Side-chain edits in a minibinder against ribosomal protein uL14m

The binding site on arthropod uL14m, a protein of the mitochondrial large ribosomal subunit, posed a problem of mixed chemistry. Nonpolar side chains lay among lysines and arginines, spread over strands, loops and a short helical stretch, so a binder had to cover hydrophobic surface while accommodating positive charge. A helical minibinder of 94 residues was edited against this site. All structures and binding changes described here were predicted computationally, and none was observed experimentally.

Target sequence: MALRNTMMNFSSRAIHTSAICNQIIKLTRLRVVDNSDIGKQAMVEGKPPKCIHIYNKIGVGYIGDKVLVAIKGEKKKGILVGLKQNQKTKVPKFDSNNIVLIDDSGTPLGTRIHVPIPHILRTILKNKTHAKGADYTKLIAIATRFV

Starting binder sequence: SSDAEFDAAFDELFARMRRAKAAGDRRAFRRAEDEFEAVVRADTLRMELARAGRAFRRNGYSPREVAYARRKGRRFLERFARNNGLSFEEFLNQ

Computed backbone of the complex, before any changes:
Amino acid sequence: MALRNTMMNFSSRAIHTSAICNQIIKLTRLRVVDNSDIGKQAMVEGKPPKCIHIYNKIGVGYIGDKVLVAIKGEKKKGILVGLKQNQKTKVPKFDSNNIVLIDDSGTPLGTRIHVPIPHILRTILKNKTHAKGADYTKLIAIATRFV
Amino acid sequence: SSDAEFDAAFDELFARMRRAKAAGDRRAFRRAEDEFEAVVRADTLRMELARAGRAFRRNGYSPREVAYARRKGRRFLERFARNNGLSFEEFLNQ
Repeated sequence: MALRNTMMNFSSRAIHTSAICNQIIKLTRLRVVDNSDIGKQAMVEGKPPKCIHIYNKIGVGYIGDKVLVAIKGEKKKGILVGLKQNQKTKVPKFDSNNIVLIDDSGTPLGTRIHVPIPHILRTILKNKTHAKGADYTKLIAIATRFV
Repeated sequence: SSDAEFDAAFDELFARMRRAKAAGDRRAFRRAEDEFEAVVRADTLRMELARAGRAFRRNGYSPREVAYARRKGRRFLERFARNNGLSFEEFLNQ
């Protein structure tokens, strides 16, 4: 068996790719940026929603992705509307990983989003509304500012 | 799992948490929460191993080397990342 050689090969070859930090994965805590009652309560209690599933093939959350979260003993869905990680696109970097809580139809649980959200989110969610059988129009309508 | 299967997953555990909360039974709530988190941790490990495999393949490791690394598990992968000056998250994104 070439066990030692395998370990040496791994060490010598792994350093070549660029690093991406602060990714949203399962068990990541997310900041609720809407005014939903359950979201406000979770944030005041210091127990923000915890990501338990990301509805994509990669398992890493990006702007506009739908996620499933555990919050106050309930299962809720949300849309990622701000990320700490560099997006390498025209999307600005945020100081926290932000989520807006939604129901199964894509309707927000709250009535206002109190932080700026990326301008590209309009296009992303419009495309998903046409393609996915969910309607994200109300989410965009409750946004206060796009950046 | 498909998105529809995952939407239905954990329903029993969340129902237990809701019942415990309604009953004011903090111990039962904690027990259901711990079980839920264990299930999520196991699923996360499976995904981390798959991501590590993709990172190795992208960096020219053979299928035999990839299979070996995945069998060794998370502790091996964390040590590998540390030895390369990467956080575990950074390694999984290679």

1. The edit D7M replaced an aspartate in binder helix 1 that packed against target Y55 and had hydrogen bonds with it and with target K75. Per the model, binding moved downward relative to the starting design, which was retained. The variant could not be placed reliably on the target, so the loss of those hydrogen bonds was only a possible cause.

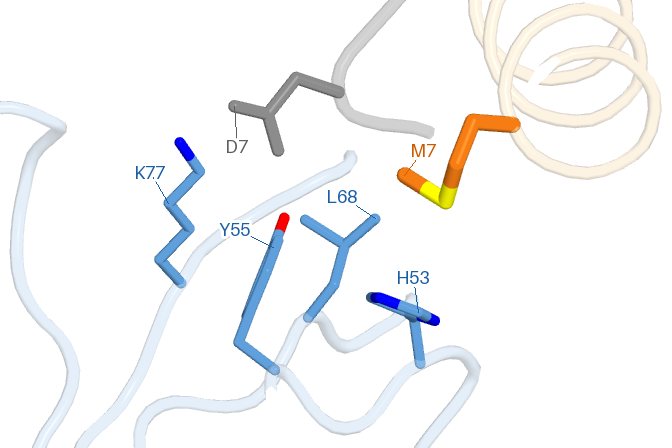
D7M, with the variant laid onto the earlier pose, showing the old side chain in gray, the new one in orange and target H53, Y55, L68 and K77 in blue. In every panel, a dashed line is a polar contact in that particular model; the discussion ignores those that don't recur across predictions.

2. Y61I changed a binder loop tyrosine that lay against target F10 and R13 and hydrogen-bonded to the backbone of the former. With this edit in the sequence, predicted affinity was lower, and the starting design stood. No dependable structure emerged, but isoleucine lacks both the ring and the hydroxyl, either of which may have mattered.

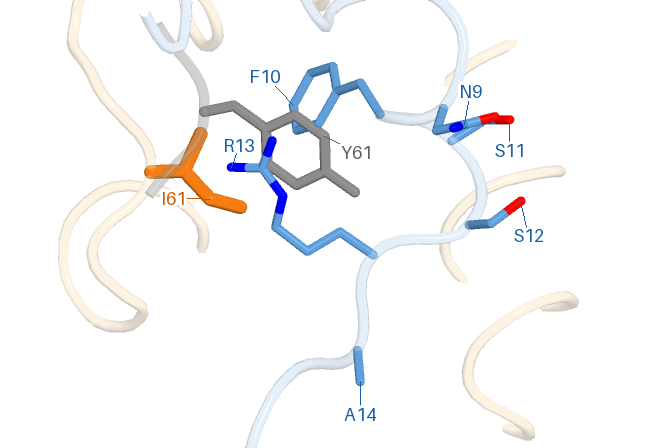
Y61I beside target residues N9 through A14.

3. D7M was combined with F36L. Binder D7 had engaged target Y55 and K75, while F36, in helix 2, had covered target I52 and A70. The pair was predicted to be strongly favorable for binding, and this variant became the best design so far. Binder M7 now packed against target H53 and L68, binder F10 also reached L68, and L36 only grazed target A70. Because D7M alone had ranked lower, its effect depended on position 36. A smaller residue there may have let helix 1 settle onto the nonpolar strand surface, although F36L was not tested alone.

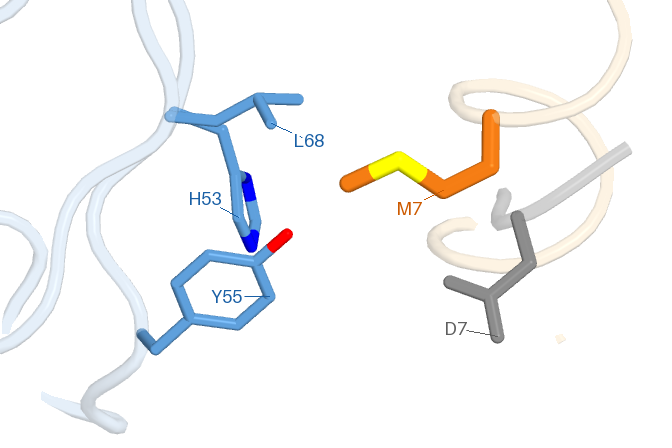
D7M near target H53, Y55 and L68, with the old binder laid onto the new pose.

4. M7V and F14E both altered helix 1. Binder M7 had touched target H53 and L68, and F14 had spanned target I52, A70, G73, E74 and K75. Relative to the best design so far, computed affinity was greatly lowered, and both edits were dropped. The variant's placement was uncertain. Exchanging a broadly packed ring for a carboxylate beside nonpolar residues was probably costly, but the shorter valine could also have contributed.

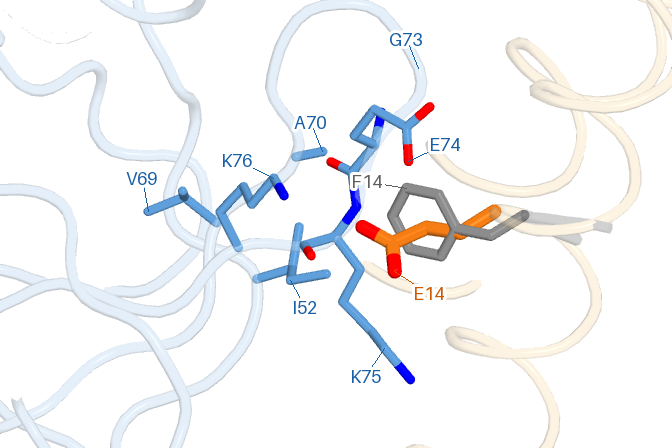
F14E near target I52, A70, G73, E74 and K75, with the variant laid onto the earlier pose.

5. D3L and F56L replaced a binder aspartate that brushed target H53 and a helix 2 phenylalanine that rested on target F10. Modelled binding moved upward, and both edits were carried forward. Binder L3 still only brushed H53, and L56 had no lasting target contact. The pose shifted, however: binder Y61 left target F10 for target L3 and the R4 backbone, and binder E65 also met target L3. The benefit may have come from this rearrangement, and neither edit could be credited separately.

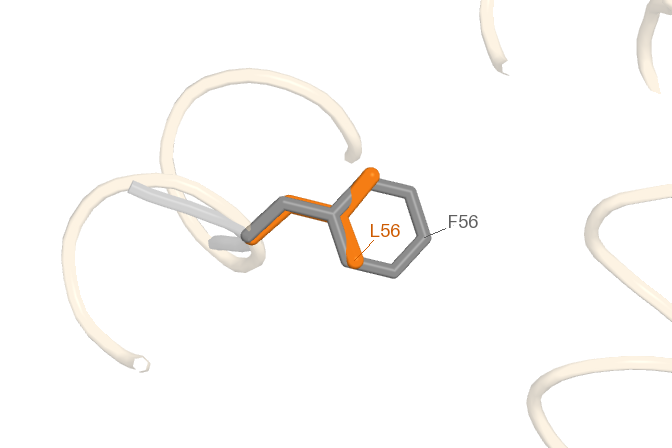
F56L, with the old binder laid onto the new pose and no target residue near enough to draw.

6. A42S changed a helix 2 alanine with no regular target partner, and F80I changed a helix 4 ring that touched target L3 and F10. With both in place, predicted affinity was essentially unchanged, and neither was kept. Of those partners, I80 retained only F10, while S42 stayed out of contact. In a shifted pose, binder M47 and R51 gained target I58 as binder Y61 lost target L3 and the R4 backbone, so gains may have offset losses.

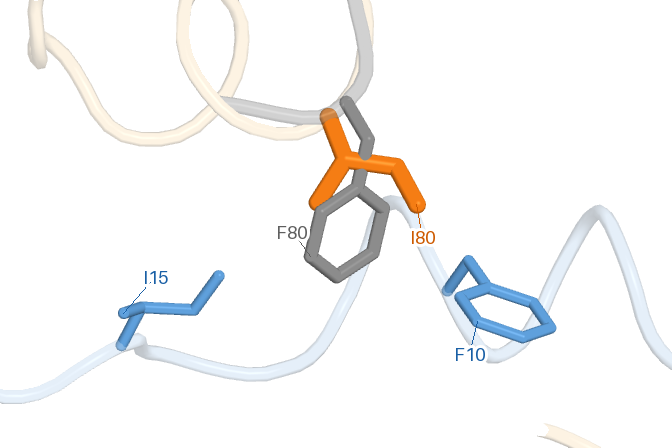
F80I near target F10 and I15, with the old binder laid onto the new pose.

7. F6L shortened a helix 1 residue that, in the best design so far, packed against target H53. The edit was computed to be favorable for binding and was adopted. Leucine made only slight contact with H53, while farther away binder M47 gained target G59 and binder Q94 gained target A14. A smaller nonpolar side chain may have eased the overall fit, though the local contacts did not explain the gain.

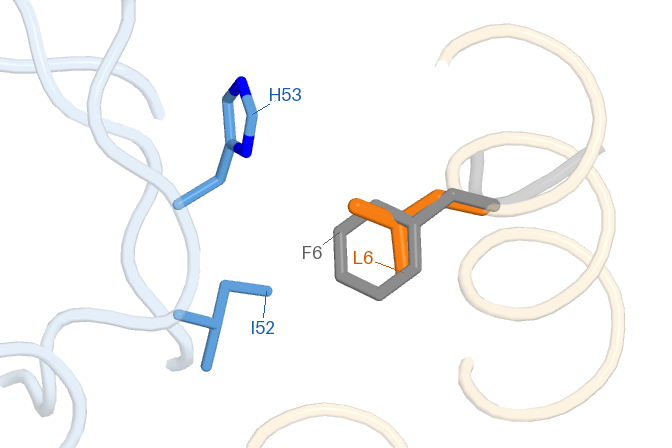
F6L beside target I52 and H53.

8. V40W was paired with E65Q. Binder V40, in helix 2, had nestled among target K26, L27 and I52, and E65, in helix 3, had touched target L3 and formed a salt bridge with target R4. Predicted affinity was sharply lowered, and the variant was set aside. The binder took a different pose, with W40 against target T28, K50 and I52 and hydrogen-bonded to the C51 backbone, and Q65 skimming target M8, N9 and F10. Tryptophan was plausibly too large for the valine's niche, and glutamine lacked the charge to pair with R4, but these effects were not separated.

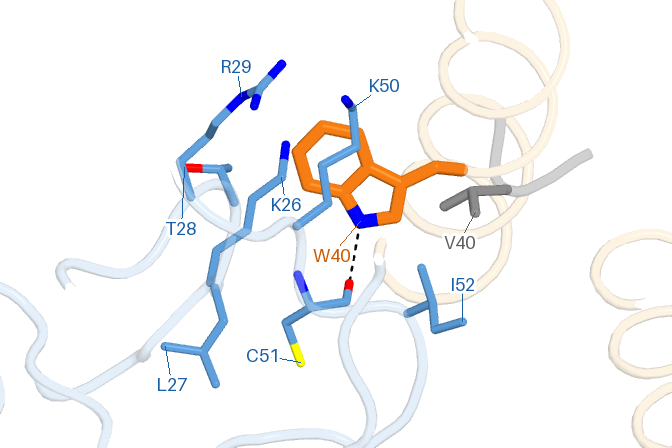
V40W among target K26, L27, T28, K50, C51 and I52.

9. F10L and R41S reduced two binder side chains, of which F10 had covered target I52 and L68 and R41 had leaned on target L27. Per the model, binding moved steeply downward, and the edits were discarded. L10 hardly reached target I52, S41 hardly reached target L27, and binder L36 lost I52 as the pose shifted. The shorter residues probably left this hydrophobic surface poorly covered, with the share of each unknown.

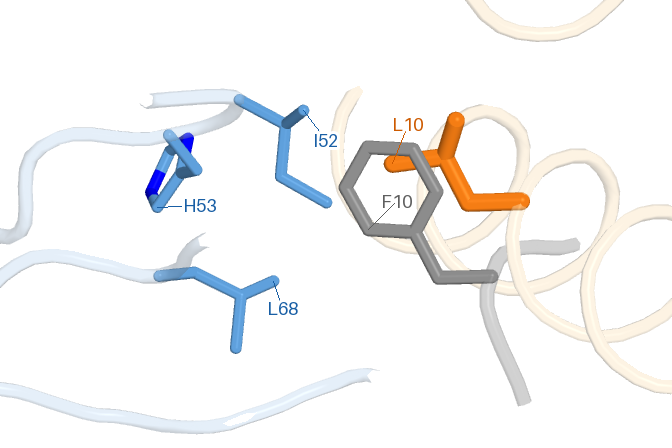
Binder edit F10L beside target I52, H53 and L68.

10. Q94T changed the binder's C-terminal residue, which lay against target F10 and A14. The edit was predicted to be about neutral for binding and was not retained. Threonine kept the same partners, and binder R51 gained a hydrogen bond to the backbone of target I58. This terminal packing apparently did not require the length of glutamine.

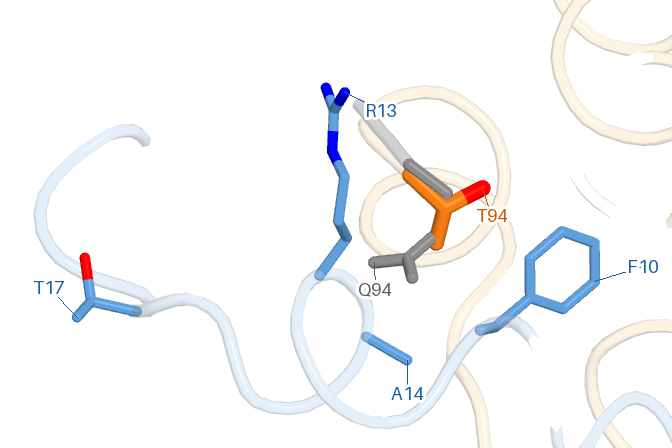
Q94T beside target F10, R13, A14 and T17.

11. F29W and Y68A altered two binder rings, one in helix 2 against target G73 and one in helix 3 against target M1. Modelled affinity was lowered relative to the best design so far, which remained in place. W29 reached target K72 as well as G73, but A68 had no persistent contact. The pose shifted, and binder K21 lost its hydrogen bond to the target K72 backbone. Either the added bulk at this loop or the uncovering of target M1 could have been responsible.

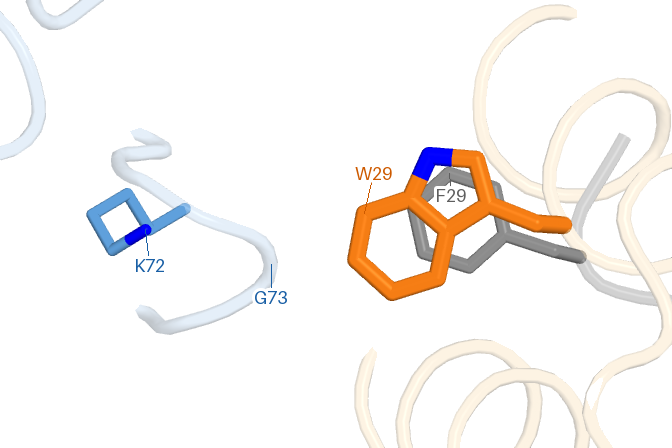
F29W near target K72 and G73, with the old binder laid onto the new pose.

12. L3S and F76S put serines in place of binder L3, which grazed target H53, and binder F76, which packed against target L3. Computed binding moved neither clearly up nor down, and the edits were not carried forward. Neither serine held a target contact, and binder G60 lost its backbone hydrogen bond to target R4. Both replaced side chains therefore seemed to contribute little in this design.

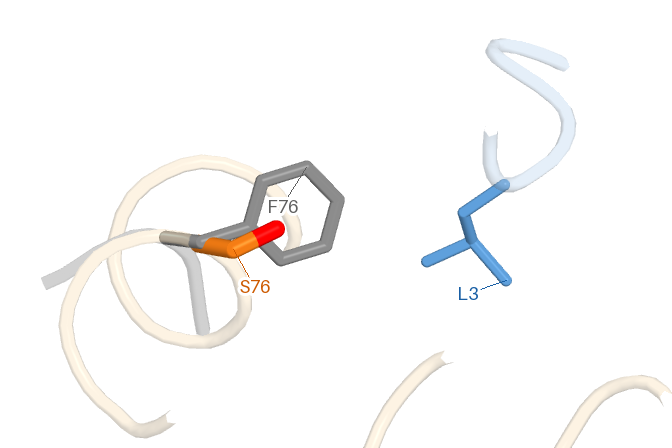
F76S beside target L3.

13. D11Y and L36M replaced a binder aspartate that formed a salt bridge with target K75 and a leucine that touched target I52. Once they were in the sequence, expected affinity was about the same, and the earlier design was kept. Y11 found no stable partner, whereas M36 contacted both target I52 and A70. The salt bridge may have been worth little, or the methionine's packing may have compensated for it.

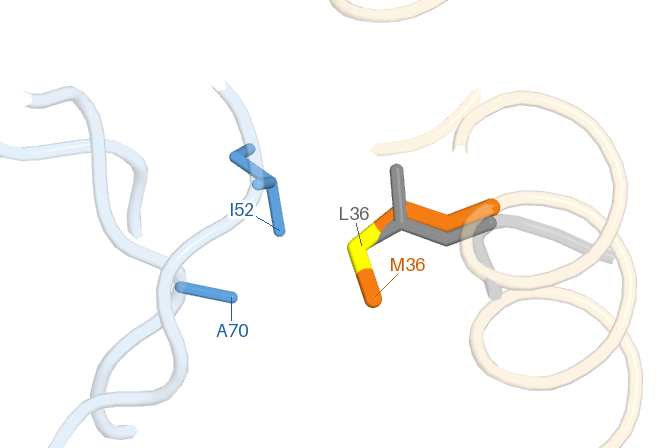
L36M beside target I52 and A70.

14. T44E and R51L changed helix 2 residues that lightly touched target K26 and I58, respectively. The pair was unfavorable for predicted binding and was dropped. E44 brushed target I24 and K26 without forming a salt bridge, and L51 made no consistent contact. The pose shifted, and binder G60 and E65 lost their polar links to target R4, which suggested that part of the cost arose away from the edited positions.

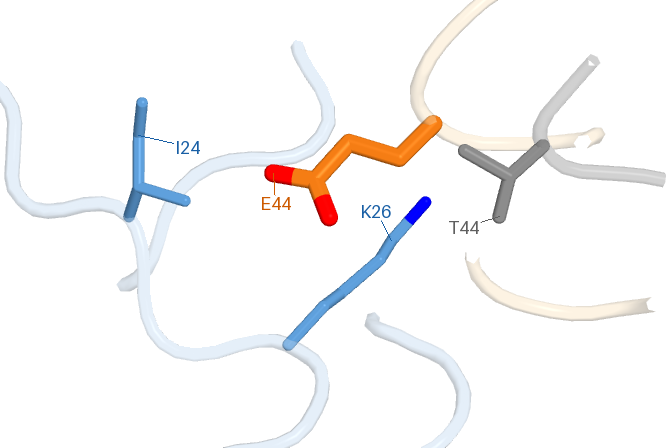
T44E beside target I24 and K26.

15. L6E introduced a charge where the binder's leucine had made slight contact with target H53. Predicted affinity was lowered, so leucine stayed. Glutamate touched H53 just as lightly, but binder L36 lost target I52, and binder G60 and Y61 lost contacts with target R4. Together with variant 7, this suggested that position 6 suited a moderately sized nonpolar residue, perhaps through its influence on how helix 1 was seated.

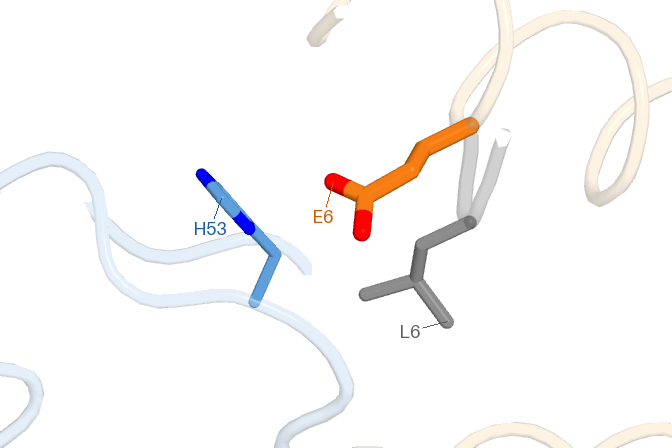
L6E beside target H53.

16. R51K and N84E changed a binder arginine that skimmed target I58 and a helix 4 asparagine that lay against target M7 and F10. In the model, binding moved appreciably in neither direction, and the edits were not adopted. K51 hydrogen-bonded to the target I58 backbone, while E84 kept target F10 but lost target M7. The new bond may have balanced the packing lost here and elsewhere.

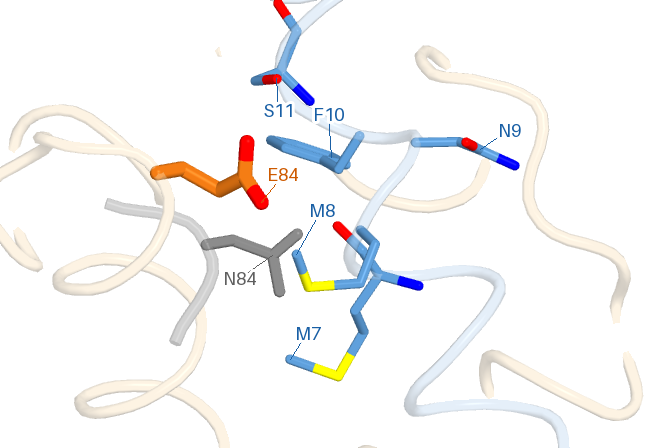
N84E beside target residues M7 through S11.

The best design overall was variant 7, which carried D3L, F6L, D7M, F36L and F56L. It was predicted to bind far better than the starting design, and its interface was modelled with confidence.

Final binder sequence: SSLAELMAAFDELFARMRRAKAAGDRRAFRRAEDELEAVVRADTLRMELARAGRALRRNGYSPREVAYARRKGRRFLERFARNNGLSFEEFLNQ

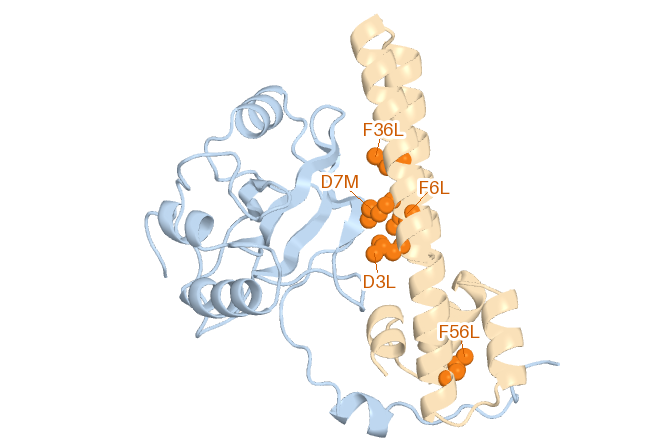
The final complex, with the target in pale blue, the binder in pale orange and the side chains that differ from the start as orange spheres.

The predictions favored a closely fitted nonpolar face over target L27, I52, H53, L68 and A70. On the binder, this meant aromatic rings at 10 and 14, a compact valine at 40, a long side chain at 41, and methionine at 7 together with leucine or methionine at 36. At position 6, leucine ranked above both phenylalanine and glutamate. Around this face, binder D11, E37 and D43 paired with target K75, K50 and K26, although the first pairing appeared replaceable and the others were untested. A second region held the target's N-terminal segment, with binder Y61 and E65 at target L3 and R4, binder Y68 at target M1, and binder F80 and F91 at target F10.

Binder positions 3, 42, 76, 80, 84 and 94 tolerated the substitutions tried. The predictions disfavored isoleucine at 61 in the starting design and, on the evidence of paired edits only, tryptophan at 29 with alanine at 68, and glutamate at 44 with leucine at 51. The largest predicted losses, also from pairs, came in variants that put a charge at 14, added bulk at 40 or shortened the side chains at 10 and 41.